How does a small protein grip a surface where oily and charged groups sit side by side? At this site, aromatic rings and aliphatic side chains lie among lysines, an aspartate and other polar groups, so a binder has to cover the former without stranding the latter away from water.

The target is a DUF3368 domain-containing protein from Chloroflexota, possibly a single domain of it, and the binder is a nanobody. Every structure and every effect on binding here comes from computation, and none has been checked by experiment.

The target sequence: MSRRWVLNASPVIILAKINHAWLFKKLADEVIMPQAVAEEINVGPPHDNAVSLLKKGYFQIIDEFNILPEIIAWDLGKGETAVLSYVYANPKWTAILDDGLARKCAKSFLLSVKGTLGIVLLAKKHGIIPSASDVLHGLKQVDYRIDDKVIEKALWKTVGEAWKS

The starting nanobody: QVQLVESGGGLVQVGGSLRLSCVVSGSIFGFIPIGWYRQAPGKRREMVADIYGDDFPFYAGSVKGRFTISRDNAKKTSYLQMNNVKPEDTGVYYCRLDPLKPYWGQGTQVTVSS

The predicted pose of the binder on its target:
């Protein structure tokens, strides 16, 4: 089964900060980024790793698709609105995003969604990284905000790793 | 325990070619970014080339078109092919691997003579 991912800014920014944005292309067969998301990333500091990867041309950028009124009504960010509009029109694609409201929007339309935690767990499950907990600790040090109890439960249930907050 | 060992440095004439190797030991995955840096006497260490993921190379402007970075994940080795070398390419060349924190090799000297 081919994996097709549409990237929002937050997972790109946080994984790039620990030099793990290569996970997107290793885990998915097709990876795209809406122009609106690229614009949001480019607002960041020039030294930001995600900004650097964009300037180097690492991501495939798309910009010619409809932004849907149904998604606009949720009053999300421009990037999140673009990601979800694309997946709504192209349901074999998965939205890669972390924001709670954006995830609720996706659920209300039965859209496929995956967040940063899910990507790290998937990478461990497929043997792409040796330790999911090590990567998650790295993310926490660069301000990845997630409840330690959520991490602990997810690590144990999916890959059998302990979490030491 | 990750260790990086550079080799292949030496004396090369202006316009010549040299191939550097960086062998990585320890338990690592071959998709982790790996790069080559250099330091001339009295100067800061500067990026020369890196590879992000499987095959996304990037080059400093001063070496673009002359140097080629590559990796062989089966051998856990990165190569830097240096062609048409110039006097300003003289320096100690280091490889860097950055899984969650940076690891550096000890360096290999490249000296370009006229």

Residues are numbered sequentially along each chain, not by an antibody scheme. In the starting model, the nanobody's CDR1 lies over the target's W22, K26 and P130. CDR2 covers the target's A21, L53 and K56 through Y58, while CDR3 reaches its I18 through H20, D134 and V135. All mutations are in the nanobody, and each variant is built on the running best and compared with it.

## Variant 1: a hydroxyl in CDR2

F56Y scores below the starting design. The phenylalanine rests against the target's K56, G57 and Y58. Tyrosine keeps only Y58 of these and meets the target's K25 instead. The added hydroxyl seems to push the ring out of a seat that suits a plain hydrocarbon.

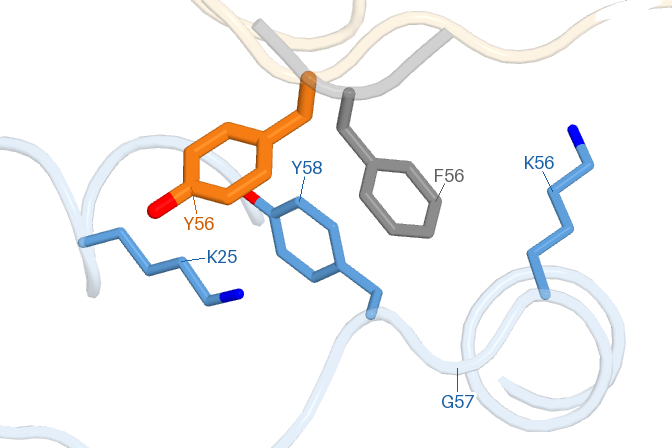
F56Y near the target's K25, K56, G57 and Y58, with the old side chain gray, the new one orange and target residues blue. Here and below, any dashes link polar atoms that lie close in one sampled model; the text follows the consensus of the predictions, so the two can differ.

## Variant 2: ring to branch in CDR1

F31L scores above the starting design and becomes the running best. Both side chains pack against the target's W22 and K26, so the contacts alone do not explain the gain. Perhaps the smaller leucine fits more easily between the tryptophan ring and the lysine's hydrocarbon stem.

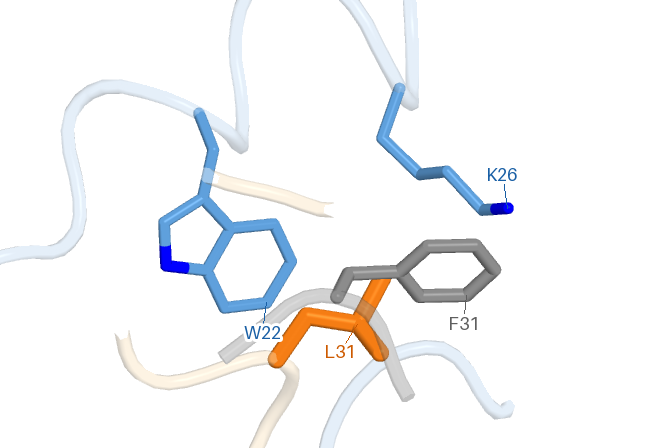
F31L beside the target's W22 and K26.

## Variant 3: two glycines and an aspartate

With G30D/D50P/G53N, the design falls far below the running best, and no reliable binding pose emerges. The nanobody's glycines had little or no contact with the target, but its D50 formed a salt bridge with the target's K56. Proline cannot supply that charge, and all three mutations restrict the backbone, so any of them could be responsible.

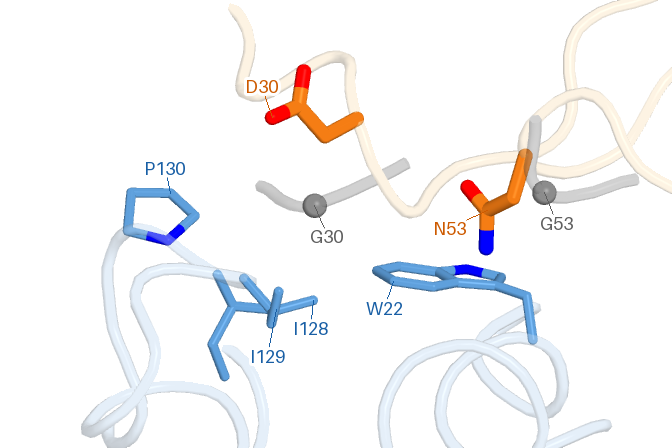
G53N and G30D laid onto the earlier design's pose, with the target's W22, I128, I129 and P130.

## Variant 4: positions 33, 50 and 52

P33S/D50Y/Y52N also scores far below the running best, with no trustworthy placement on the target. It removes a proline touching the target's N19 and W22, the salt-bridging aspartate, and a tyrosine that packs against the target's N19, A21, W22, L53 and Y58. That tyrosine also hydrogen bonds to the A21 backbone. With so much changed, we cannot divide the blame.

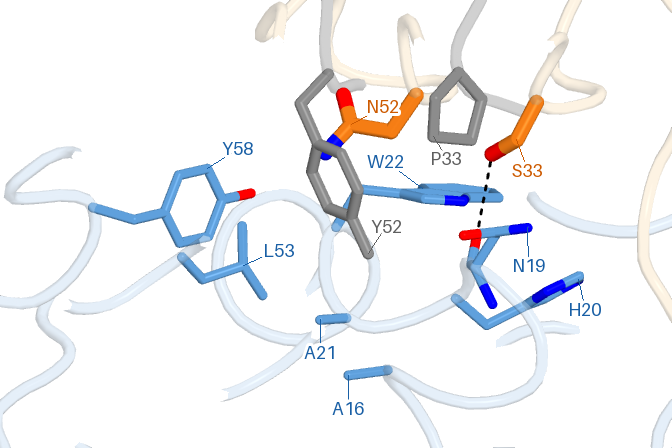
Y52N and P33S with the target's A16, N19 through W22, L53 and Y58.

## Variant 5: an amide in each loop

L31N/Y52Q/D98Q lands far below the running best, and again the pose is uncertain. The nanobody's L31 and Y52 both covered the target's W22, while D98 made a backbone hydrogen bond with the target's N19. Polar amides are plausibly poor cover for a tryptophan, though no single mutation is isolated here.

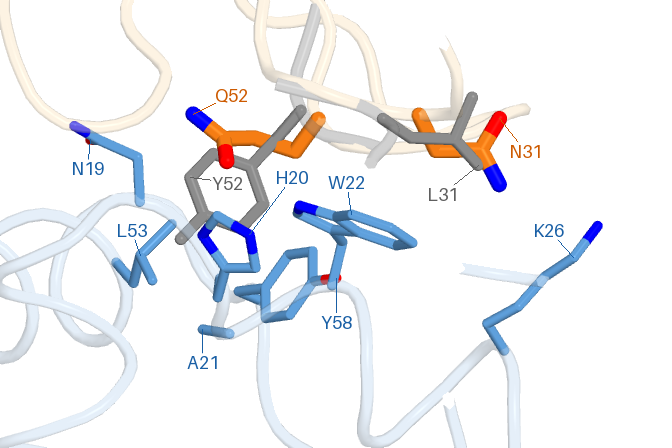
Y52Q and L31N with the target's N19 through W22, K26, L53 and Y58.

## Variant 6: a pair in CDR3

P99A/L100I scores about level with the running best, which stays in place. The proline only grazed the target's I18 and H20, whereas alanine makes a backbone hydrogen bond with the target's N19. Isoleucine packs on the target's I18, as leucine did. Meanwhile the nanobody's Y52 loses its contact with N19, so gain and loss may cancel.

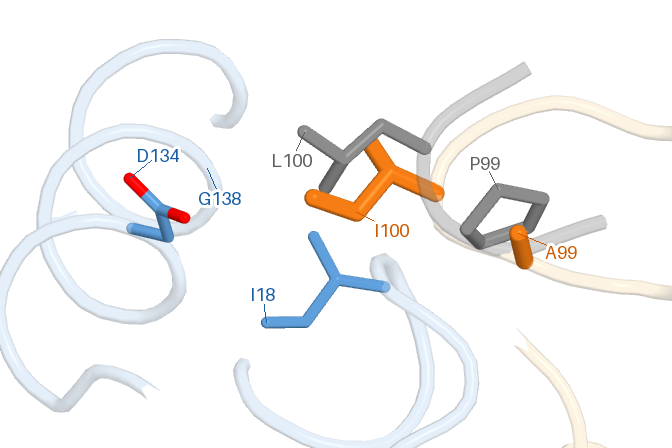
L100I and P99A with the target's I18, D134 and G138.

## Variant 7: the pair plus position 32

I32N/P99A/L100I scores above the running best, and all three mutations are carried forward. The nanobody's A99 again bonds to the target's N19, Y52 again loses that residue, and I100 now reaches the target's D134 and V135 as well as I18.

Only I32N separates this variant from the previous one, so it makes the difference in this background. Yet isoleucine and asparagine both merely brush the target's H20 and W22. The benefit may be indirect, perhaps a change in how the loops settle.

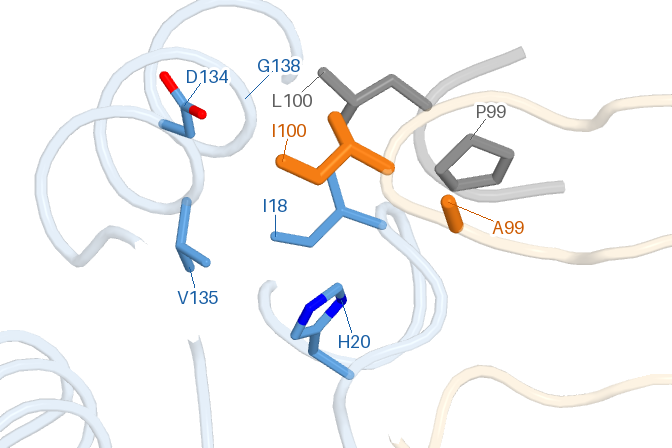
L100I and P99A with the target's I18, H20, D134, V135 and G138.

## Variant 8: positions 56 and 100

F56N/I100L drops far below the running best. Asparagine gives up the ring's packing on the target's K56, G57 and Y58, and only skims K25 and Y58. Leucine keeps the target's I18 and D134 but not V135.

The neighbors rearrange too. The nanobody's Y52 trades the target's A21 for a hydrogen bond to K56, and its D54 leaves a salt bridge with the target's K26 for contacts with K25 and Y58. This disruption across CDR2 points toward F56N, without proving it.

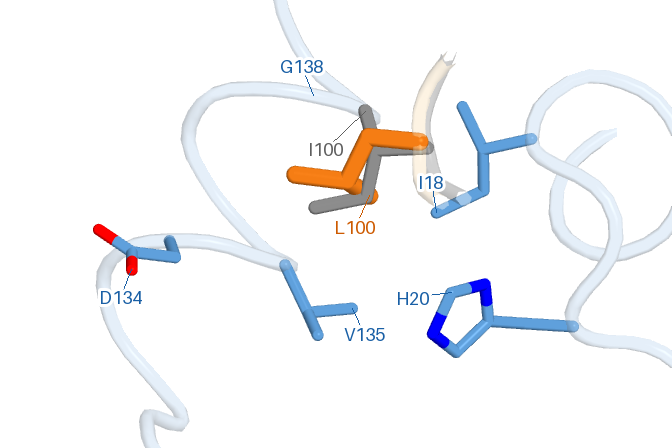
I100L with the target's I18, H20, D134, V135 and G138.

## Variant 9: an amide at position 52

On its own, Y52N scores far below the running best. The tyrosine packed against the target's A21, W22, L53 and Y58 and bonded to the A21 backbone. Asparagine loses A21 and hardly reaches the rest. The nanobody's F56 also slips off the target's K56 and G57, and its D54 loses the bridge to K26. New contacts with the target's Y58 do not compensate, which suggests that the tyrosine anchors the whole loop.

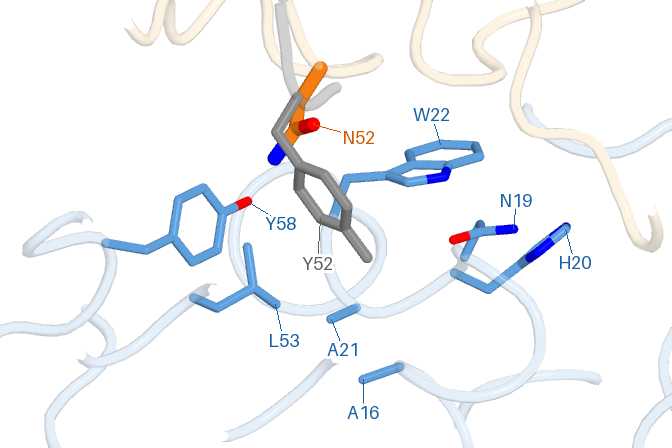
Y52N with the target's A16, N19 through W22, L53 and Y58.

## Variant 10: neighbors in CDR1

N32L/P33A comes in below the running best. Leucine now packs on the target's W22, but alanine loses the proline's contacts with N19 and W22. The nanobody's L31 also leaves the target's W22 and K26, and its I100 leaves I18, although F29 and D54 pick up the target's P130 and K26, respectively. Improving one residue's packing can apparently come at the expense of its neighbors.

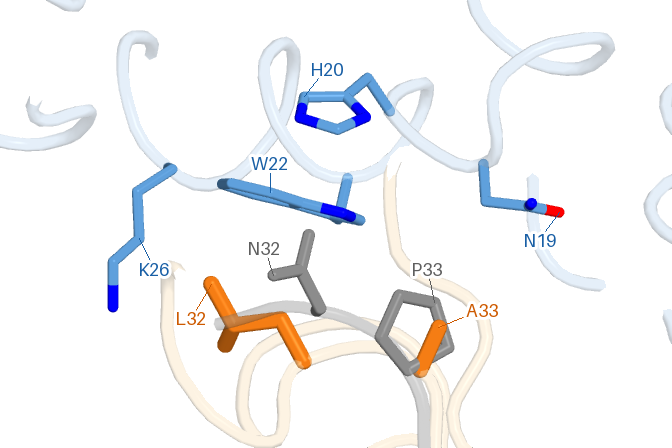
N32L and P33A with the target's N19, H20, W22 and K26.

## Variant 11: a branch and a charge

N32V/A99E scores far below the running best. Valine, like asparagine, makes only glancing contact with the target's H20 and W22. Glutamate loses alanine's backbone hydrogen bond to the target's N19, and the nanobody's I100 comes away from the target's D134 and V135. A negative charge may be unwelcome on a loop that approaches D134, though valine could share the blame.

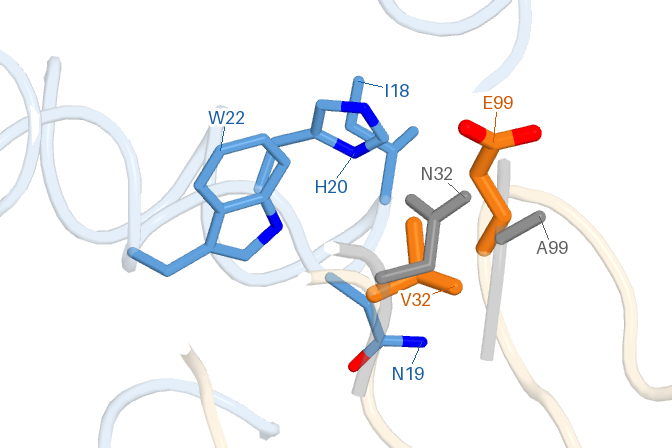
A99E and N32V with the target's I18, N19, H20 and W22.

## Variant 12: positions 58 and 100

F58Y/I100L roughly ties with the running best and is not kept. Either ring at the nanobody's position 58 packs on the target's K56. Leucine retains the target's I18, D134 and V135 and adds H20. Both swaps appear tolerated, which strengthens the case against F56N in variant 8.

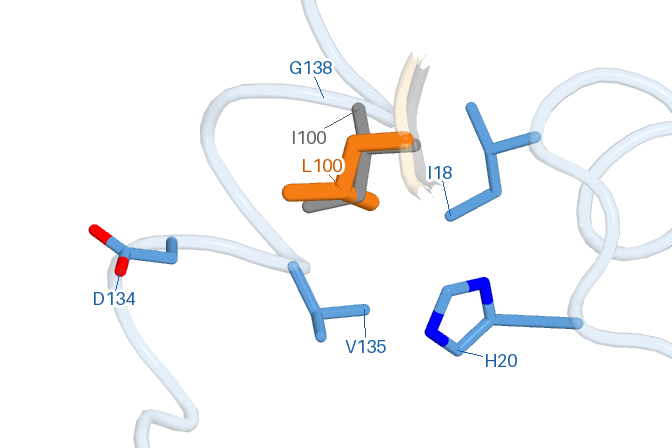
I100L beside the target's I18, H20, D134, V135 and G138.

## Variant 13: the rim

I28T/P102S scores above the running best and replaces it. Neither original residue had a lasting contact with the target. Threonine now grazes the target's P130, and serine its N19. Such light touches explain little. Small polar groups may simply suit a water-exposed rim, and we cannot credit either mutation alone.

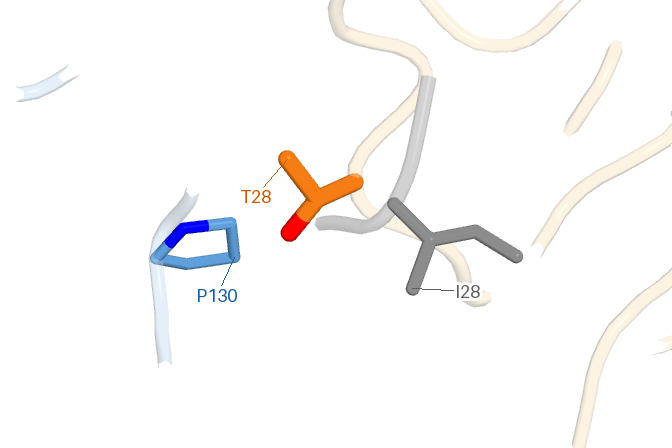
I28T near the target's P130.

## Variant 14: the hydroxyl in a new background

F56Y scores below the updated running best. As before, the ring leaves the target's K56 and G57 for K25 while keeping Y58. The nanobody's F58 gains contact with the target's Y58, but that does not make up the loss. Two backgrounds now agree in favoring phenylalanine.

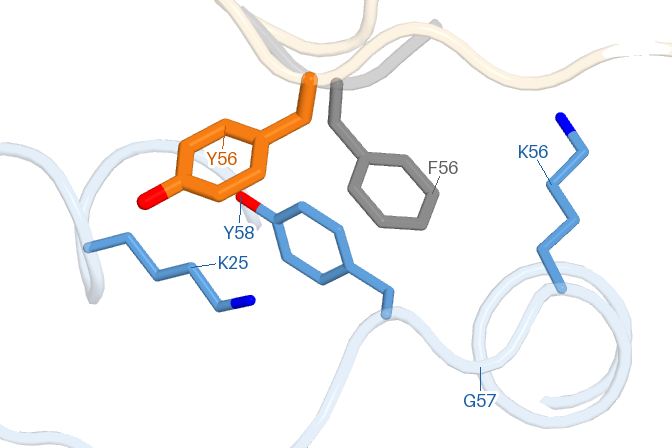
F56Y with the target's K25, K56, G57 and Y58.

## Variant 15: longer acids

D50E/D98E puts the design far below the running best. The nanobody's E50 still forms the salt bridge with the target's K56, and its E98 still packs on N19. Elsewhere, its P33 gains the target's N19, while I100 loses the target's I18 and V135. The charges are unchanged, so the extra length at one or both positions probably disturbs the fit.

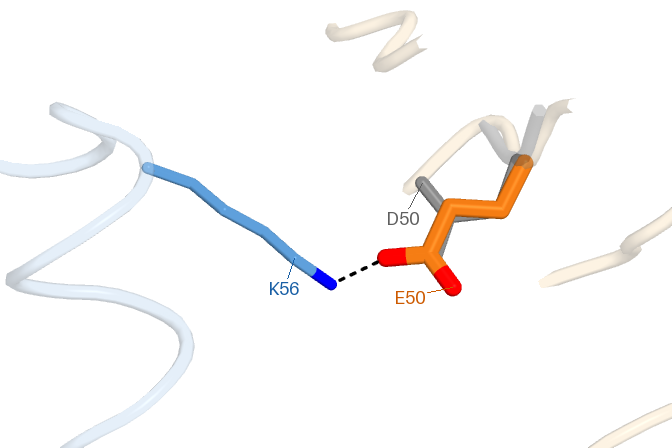
D50E with the target's K56.

## Variant 16: valine at position 52

Y52V scores below the running best. Valine holds on to the target's Y58 but loses A21, W22, L53 and the backbone hydrogen bond, and the nanobody's I100 loses the target's I18. The setback is milder than with asparagine, though in a different background. That suggests hydrophobic character helps here, but cannot replace tyrosine's reach and hydroxyl.

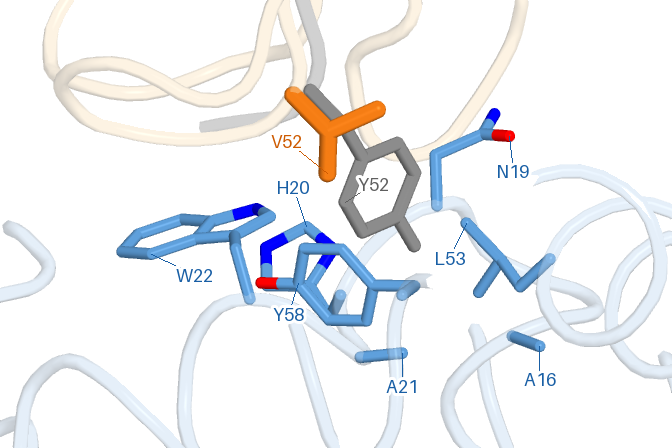
Y52V with the target's A16, N19 through W22, L53 and Y58.

## What this target wants

The overall best is variant 13, which carries I28T/F31L/I32N/P99A/L100I/P102S. It scores far above the starting design, and its interface is predicted with confidence.

Its sequence: QVQLVESGGGLVQVGGSLRLSCVVSGSTFGLNPIGWYRQAPGKRREMVADIYGDDFPFYAGSVKGRFTISRDNAKKTSYLQMNNVKPEDTGVYYCRLDAIKSYWGQGTQVTVSS

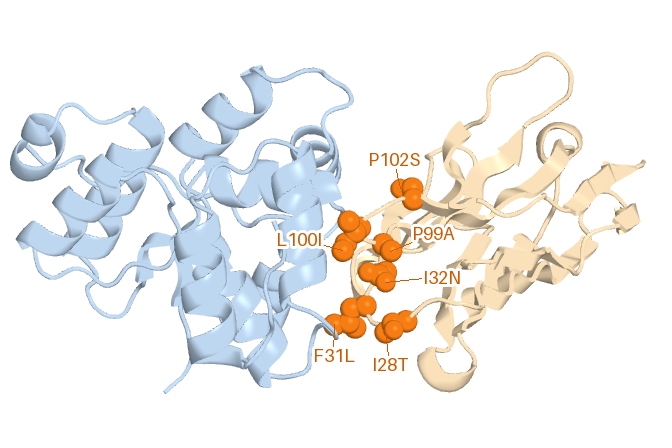
The whole final complex, with the target pale blue, the nanobody pale orange and the side chains that differ from the start as orange spheres.

The predictions favor an aromatic core in CDR2. The nanobody's Y52 spans the target's A21, W22, L53 and Y58 and bonds to the A21 backbone, while F56 covers the target's K56, G57 and Y58. The target's K56 also pairs with the nanobody's D50 and packs against position 58, where phenylalanine or tyrosine seems acceptable.

In CDR1, the models favor L31 and P33 against the target's W22, with asparagine at 32. In CDR3, the best design sets D98 and a small A99 against the target's N19, with a branched hydrophobe at 100 over the target's I18, D134 and V135. Small polar residues at 28 and 102 help as a pair.

The predictions argue against shrinking the nanobody's Y52, or adding a hydroxyl or an amide at 56. Less certainly, because these changes came in combinations, they discourage replacing P33 or D50, placing an acid at 99, and lengthening both aspartates. Even a mutation that keeps its own contacts can cost the design contacts elsewhere.